The target was a winged helix domain-containing protein from Streptomyces, possibly just one domain of it.

Target sequence: MSPRSANQSVGRMVPSLPYIDAVPVDGGLRVRLTTARAVLDVGDDTVTLSAAGSTFEFAPAAEAVLRPLVDGRTVDLAALADAAGLVLEDVAGLVQELVAGQAATVGSLL

Starting minibinder: MSRKEKKKIVIAMFKVKSKEYGINPLNLGPVLRMMLRVLDEDPEKLDEYMDEELREEKERRAQ

The two are predicted to dock like this:
């Protein structure tokens, strides 16, 4: 008799609730979207993400962070920052907006 | 003025001013929410409030 033992897994992420108010500036933190049905609209002066019933507006440089996530990838903050040529703090702030809007989930072991 | 037109005004001003302050904030959501309210309530102060916000952001980044 094993009523909930199937929930145990190495690497299962902690839910984003501890991070709702602040995503730490931690390059090892991993990120993915909560939905496979996100839409990214790239304009001249903005990038708009529609996900989880919300819209989010970012500067054009954010596309390099958002595109991998919209493609369904799980990526750590350092890798996103390096690939986008952005400061880690800026990427953490972007992700904080998504977590607060329930559009992304984060964890050290995603 | 439509909300879409108000957003364009705020984003255009933010783009110019952030360059002047030497910073490139990614998150437009908080600035948009704040400045759209300013446009609705006190549009003549938009320029002043945006400068204050960018000055504070620059100070945060310097710490």
């Amino acid at each position: 008799m094993s009523p909930r033992s199937a929930n145990q897994s190495v690497g299962r992420m902690v839910p984003s609730l501890p991070y709702i108010d602040a995503v730490p500036v931690d390059g090892g933190l991993r990120v993915r979207l909560t939905t496979a049905r996100a839409v990214l609209d790239v304009g001249d002066d903005t990038v708009t993400l529609s996900a989880a019933g919300s819209t989010f507006e970012f500067a054009p440089a954010a596309e390099a962070v958002l595109r991998p996530l919209v493609d369904g990838r799980t990526v750590d903050l350092a890798a996103l920052a390096d690939a986008a040529g952005l400061v880690l703090e800026d990427v953490a702030g972007l992700v904080q907006e998504l977590v607060a809007g329930q559009a992304a989930t984060v964890g050290s072991l995603l | 003025m439509s909300r879409k037109e108000k957003k364009k005004i705020v984003i255009a001003m933010f783009k110019v001013k952030s360059k002047e302050y030497g910073i490139n904030p990614l998150n437009l959501g908080p600035v948009l929410r704040m400045m759209l309210r300013v446009l609705d309530e006190d549009p003549e102060k938009l320029d002043e409030y945006m400068d204050e916000e960018l000055r504070e952001e620059k100070e945060r980044r310097a710490q």

All structures and binding outcomes here were computed, and none was checked by experiment.

## Step 1: L32N

We begin in the binder's second helix, where L32 rested against target E57. Taken on its own, L32N was predicted to disfavor binding. No reliable pose emerged, perhaps because this position needs a nonpolar side chain. The starting design remained the reference, meaning the best design so far.

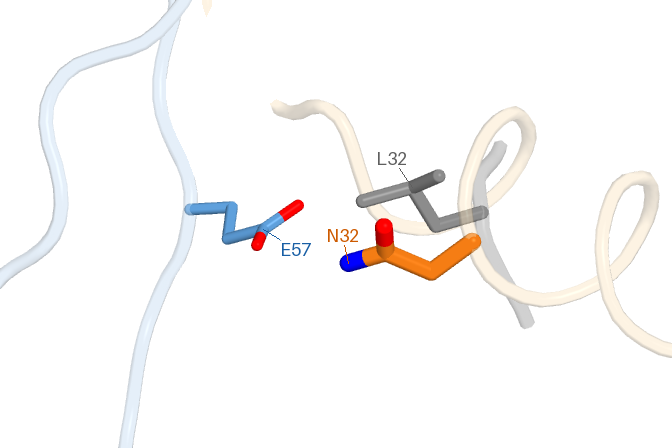
L32N beside target E57, with the old side chain in gray, the new one in orange and the target residue in blue. These views use one predicted model apiece and draw its polar contacts as dashes; the text follows the consensus of the predictions, so the two can differ.

## Step 2: R33L

Next door, binder R33 formed a salt bridge with target E97. R33L seemed to diminish predicted affinity sharply. The binder could not be placed with confidence, plausibly because leucine offers an acidic partner neither charge nor a hydrogen bond.

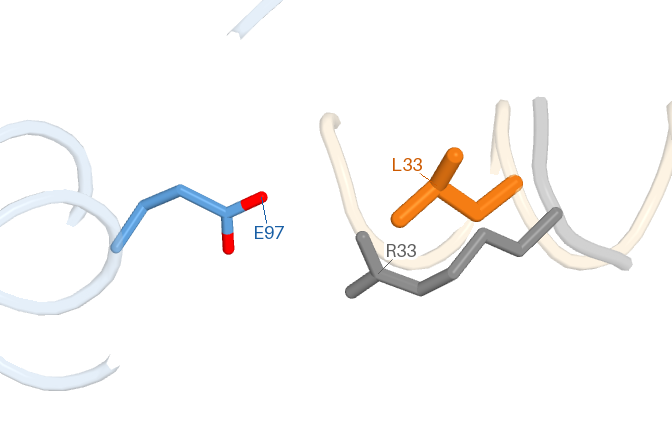
R33L near target E97, with the variant laid onto the earlier pose.

## Step 3: K7R/F14L

This pair lay in the binder's first helix, where K7 bridged to target E57 and F14 had no steady target contact. What K7R/F14L produced was much tighter predicted binding, and it became the reference.

The pose shifted. Binder R7 lay against target D44 and D45, hydrogen-bonding to the backbone of the former and forming a salt bridge with the latter. Binder R3 also paired with target D45, I11 met target P60, and N24 bonded to the backbone of target D90, while binder L28 let go of target E57 and F58. Arginine's broad charged group may suit this acidic loop, but this step could not separate the two substitutions.

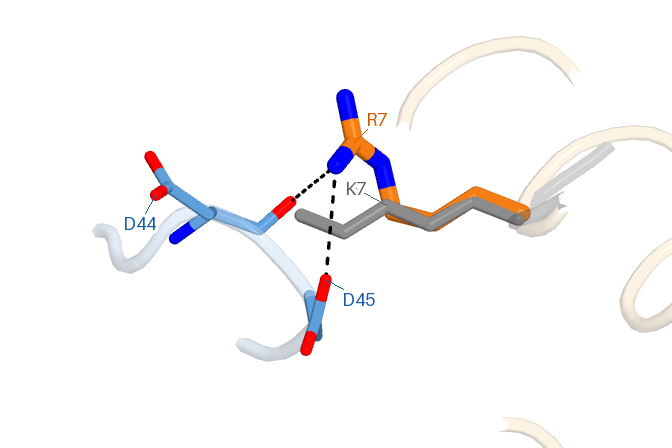
K7R with target D44 and D45, the old binder laid onto the new pose.

## Step 4: N24H

Binder loop residue N24 touched target D90 and G93 and hydrogen-bonded to the D90 backbone. The computed verdict on N24H was that it strongly destabilized binding. Histidine found no lasting contact, and packing was lost between binder R7 and target D44, and between binder I11 and target P60. The ring probably could not reproduce the small amide's bonding geometry.

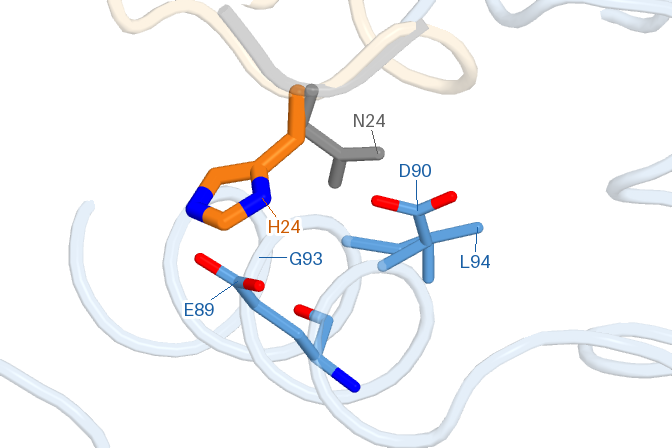
N24H with target E89, D90, G93 and L94.

## Step 5: V16E

V16, in the binder's first helix, had no regular partner on the target. By itself, V16E appeared to favor binding in the prediction, and it joined the reference. Glutamate made no steady contact either, so the contacts did not explain the gain.

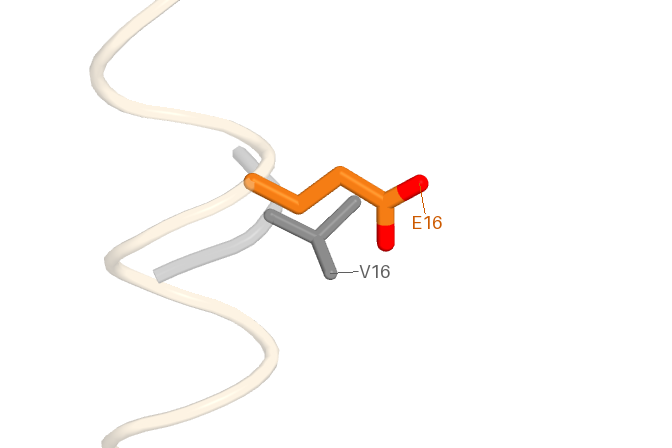
V16E, with no target residue near enough to draw.

## Step 6: N24R

This step returned to binder N24 and its hydrogen bond to target D90. N24R seemed to cut modelled affinity greatly. The pose moved, and the new arginine bonded to the backbone of target D45. Binder R7 left that acid for target E57, and binder K15 paired with it instead. A long, charged side chain apparently did not fit where asparagine had.

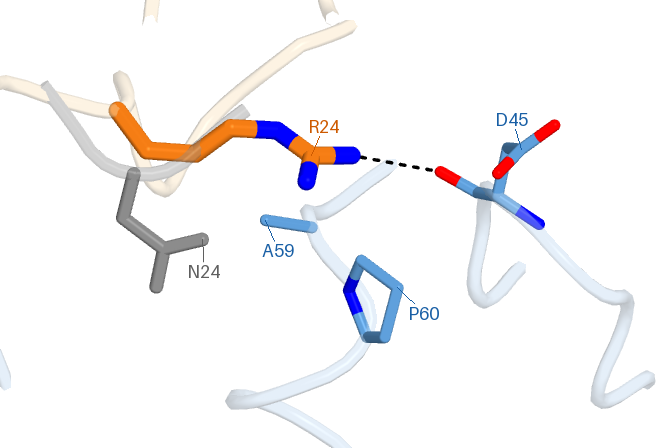
N24R with target D45, A59 and P60, the old binder laid onto the new pose.

## Step 7: L32K

In the reference, binder L32 now sat against target P60. What L32K produced was far weaker predicted binding. As with asparagine, there was no trustworthy pose, which suggested that polar groups are poorly tolerated here.

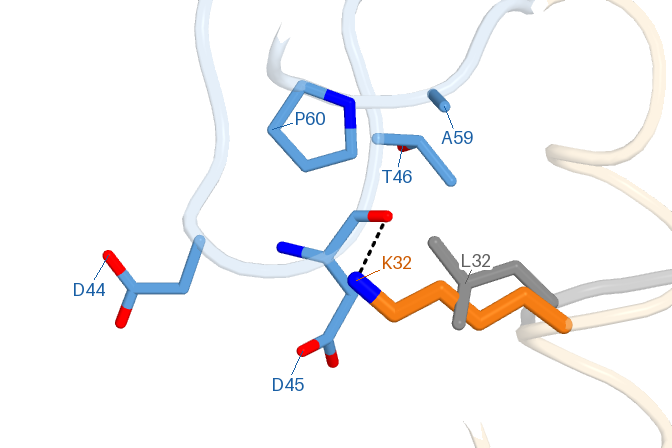
L32K with target D44, D45, T46, A59 and P60.

## Step 8: R3V

Near the start of the binder's first helix, R3 held a salt bridge to target D45. For R3V, the prediction was a large loss of binding. Valine made no stable contact, and binder R7 stopped packing against target D45. Losing both reach and positive charge was the likely cause.

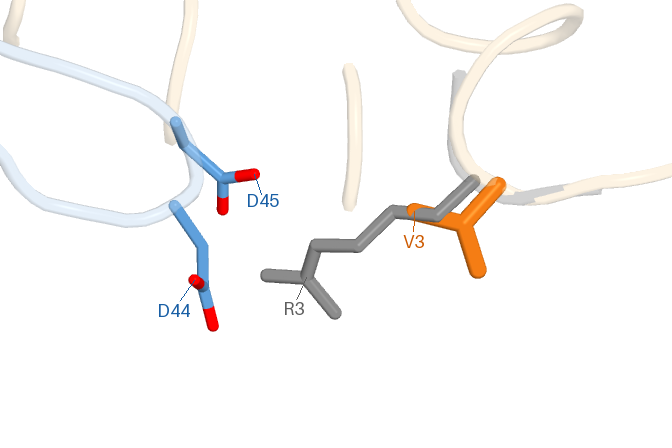
R3V with target D44 and D45.

## Step 9: I11R

Farther along that helix, binder I11 leaned on target P60. Taken alone, I11R was predicted to disfavor binding heavily. Arginine still touched the proline, although binder N24 drew away from target G93. These small changes hardly explained the loss; a charge may simply be costly beside that nonpolar ring.

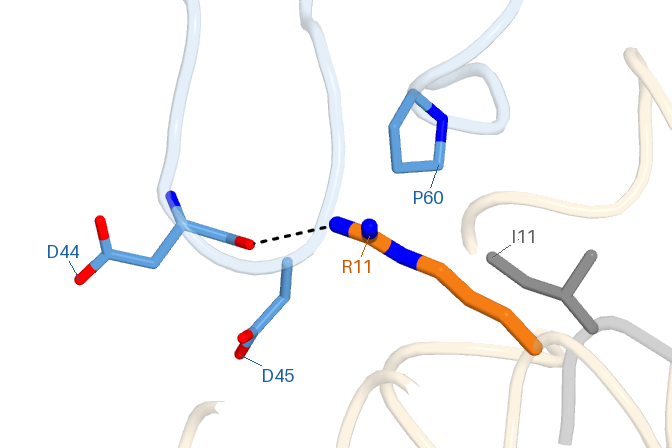
I11R with target D44, D45 and P60.

## Step 10: R3T

Here threonine replaced binder R3, the salt-bridge partner of target D45. R3T seemed to lower computed affinity steeply. Threonine did not engage the target, and binder I11 came off target P60. Since a small polar residue fared like valine, the position probably needs a long, positive side chain.

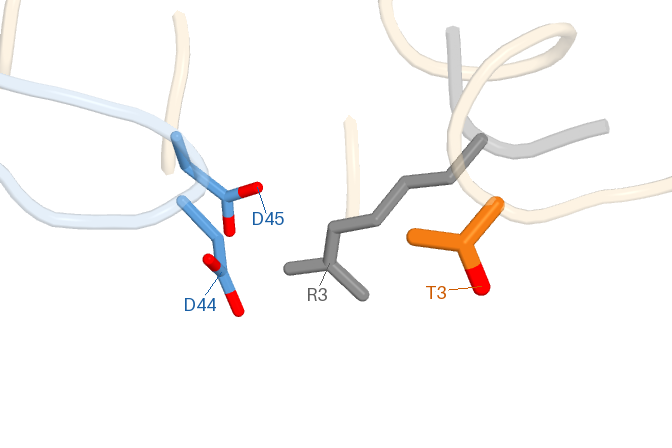
R3T with target D44 and D45.

## Step 11: R33K

In the reference pose, binder R33 formed its salt bridge with target E57. What R33K produced was weaker modelled binding. Lysine kept the bridge and lay against target T46 and E57, so charge alone was apparently insufficient. Arginine's wider hydrogen-bonding group may suit the glutamate better.

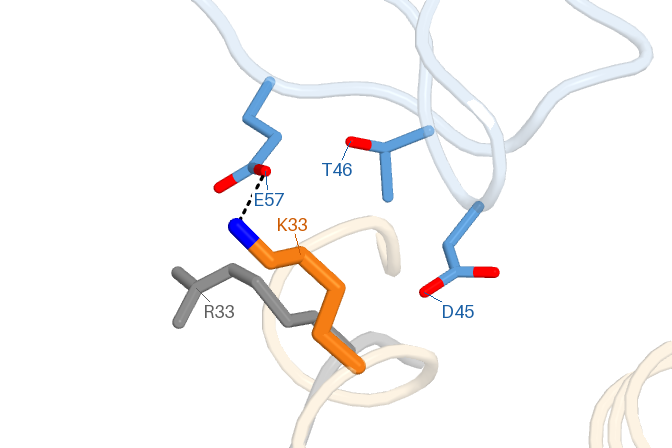
R33K with target D45, T46 and E57.

## Step 12: I23L

I23, in the loop before the binder's second helix, had no persistent target contact. The computed verdict on I23L was stabilizing for binding, and the substitution was carried forward. Leucine also stayed off the target, but binder L32 gained contact with target A59, while binder N24 lost target G93. The different branching may have subtly adjusted how the loop seated the helix.

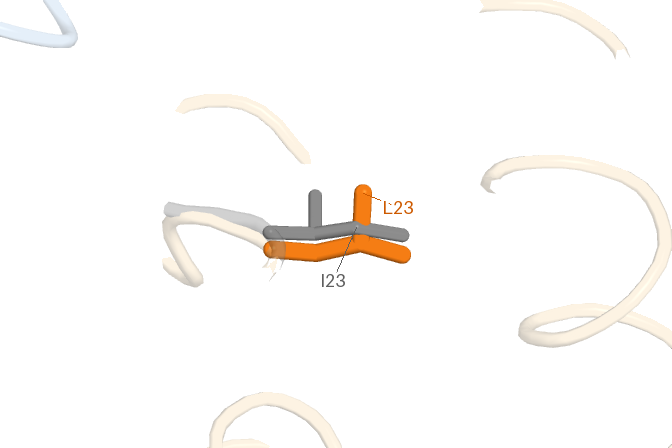
I23L, with no target residue close enough to show.

## Step 13: N27F

N27, in the binder's second helix, hydrogen-bonded to the backbone of target G93 and touched target E97. On its own, N27F appeared strongly unfavorable for predicted binding. The ring lay against target F58, G93, L94 and E97, but the hydrogen bond was gone. Although some contacts formed elsewhere, binder R7 and I11 lost their packing on the target. The added bulk probably disturbed the wider fit.

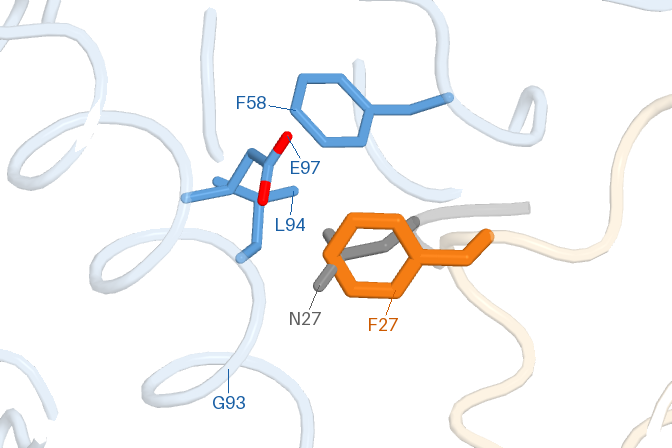
N27F with target F58, G93, L94 and E97.

## Step 14: L26D

Binder L26 nestled among target A61, L86, D90 and L94, its backbone bonded to that of target A59. L26D seemed to diminish expected affinity severely. No dependable pose was found. Aspartate would put a negative charge into a largely nonpolar patch, next to an acid likely to repel it.

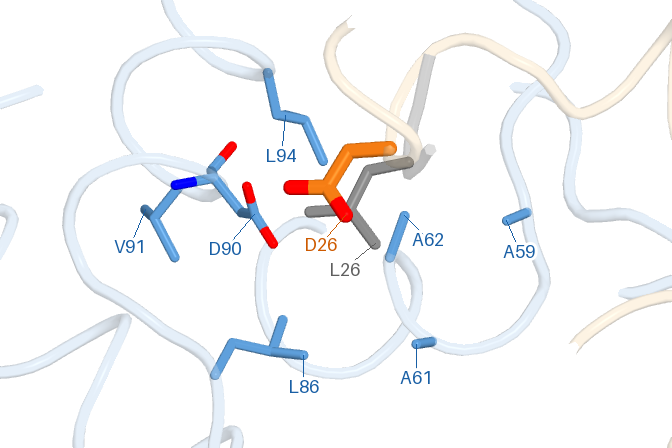
L26D laid onto the earlier pose, with target A59, A61, A62, L86, D90, V91 and L94.

## Step 15: R7K/D42N

Binder R7 gripped target D44 and D45, whereas binder D42, in a loop, had no steady target partner. What R7K/D42N produced was much weaker computed binding. Lysine kept the bond to the target D44 backbone but lost the packing and salt bridge, and binder I11 left target P60. Binder N42 stayed uninvolved. The contacts pointed toward position 7, though neither substitution was tested alone.

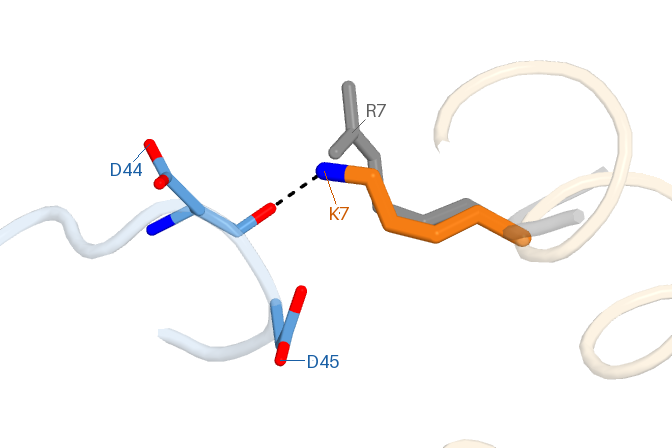
R7K with target D44 and D45.

## Step 16: P30L

P30, in the binder's second helix, lay against target E57. The prediction classed P30L as destabilizing for binding. Leucine only grazed the glutamate, although binder N24 regained target G93. Proline's compact, rigid ring may help hold this turn close to the target strand.

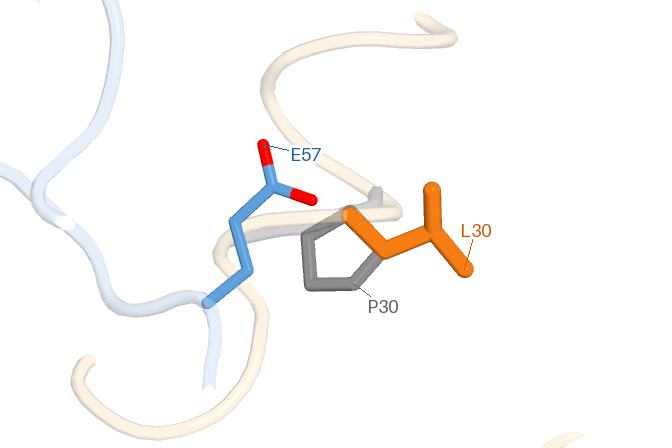
P30L with target E57.

## Step 17: I11L

Binder I11, resting on target P60, was exchanged for its isomer. Taken on its own, I11L appeared about neutral for predicted binding, and the reference kept isoleucine. Leucine just brushed the proline, and binder L32 lost target A59. Set beside the arginine result, this suggested that nonpolar character mattered more than exact shape.

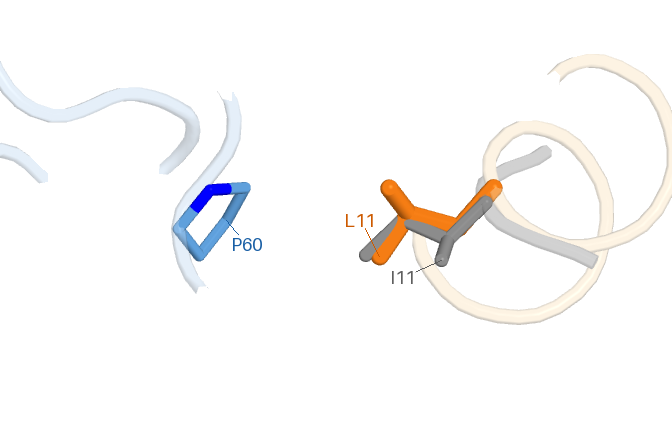
I11L with target P60.

## Step 18: R33T

Binder R33 lay along target E57 and formed a salt bridge with it. R33T seemed to reduce modelled affinity. Threonine made a hydrogen bond to the glutamate, and binder L32 slipped off target A59. A neutral bond probably replaced the charged pairing only in part.

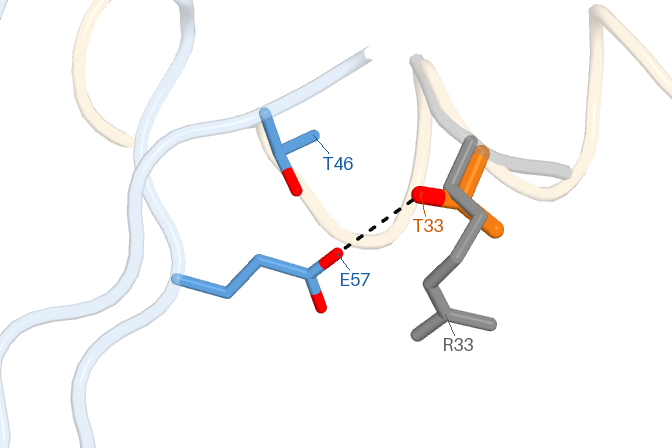
R33T with target T46 and E57.

## Step 19: R33I

The same binder arginine, paired with target E57, became isoleucine. What R33I produced was far weaker predicted binding. Isoleucine touched target T46 instead, binder G29 lost its backbone bond to target E57, and binder L32 lost target A59. Nonpolar replacements here cost more than lysine or threonine, suggesting that a polar link to a target acid helps seat the helix.

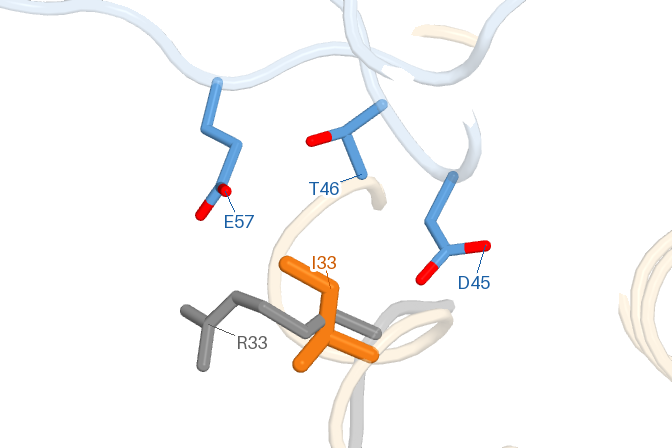
R33I with target D45, T46 and E57.

## What the predictions favor

The best design carried K7R/F14L/V16E/I23L. Its interface was modelled with confidence, and it was predicted to bind far better than the start.

Final sequence: MSRKEKRKIVIAMLKEKSKEYGLNPLNLGPVLRMMLRVLDEDPEKLDEYMDEELREEKERRAQ

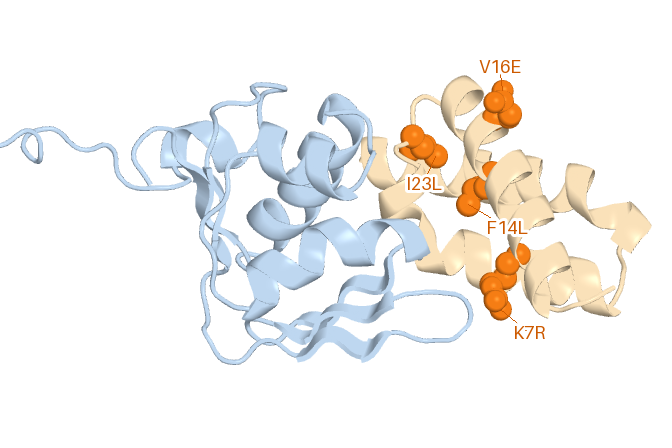
The final complex, with the target in pale blue, the binder in pale orange and the side chains that differ from the start as orange spheres.

So what does this target want? In the binder's first helix, the predictions favor arginines at positions 3 and 7 facing the target's acidic D44 and D45 loop, although position 7 was only changed in paired substitutions. They also favor isoleucine or leucine at 11, beside target P60.

In the binder's loop and second helix, they favor asparagines at 24 and 27 to bond with the target backbone at D90 and G93. Binder position 26 calls for leucine against target A61, L86 and L94, and position 32 for leucine against target A59 and P60. Target E57 is best met by the binder's G29 backbone, proline at 30 and arginine at 33. Binder E16 and L23 helped without steady target contact, while the contribution of L14 remained unresolved.

The predictions argue against short, neutral residues at binder position 3, charges at 11, 26 or 32, a polar amide at 32, larger side chains at 24, 27 or 30, and nonpolar residues at 33.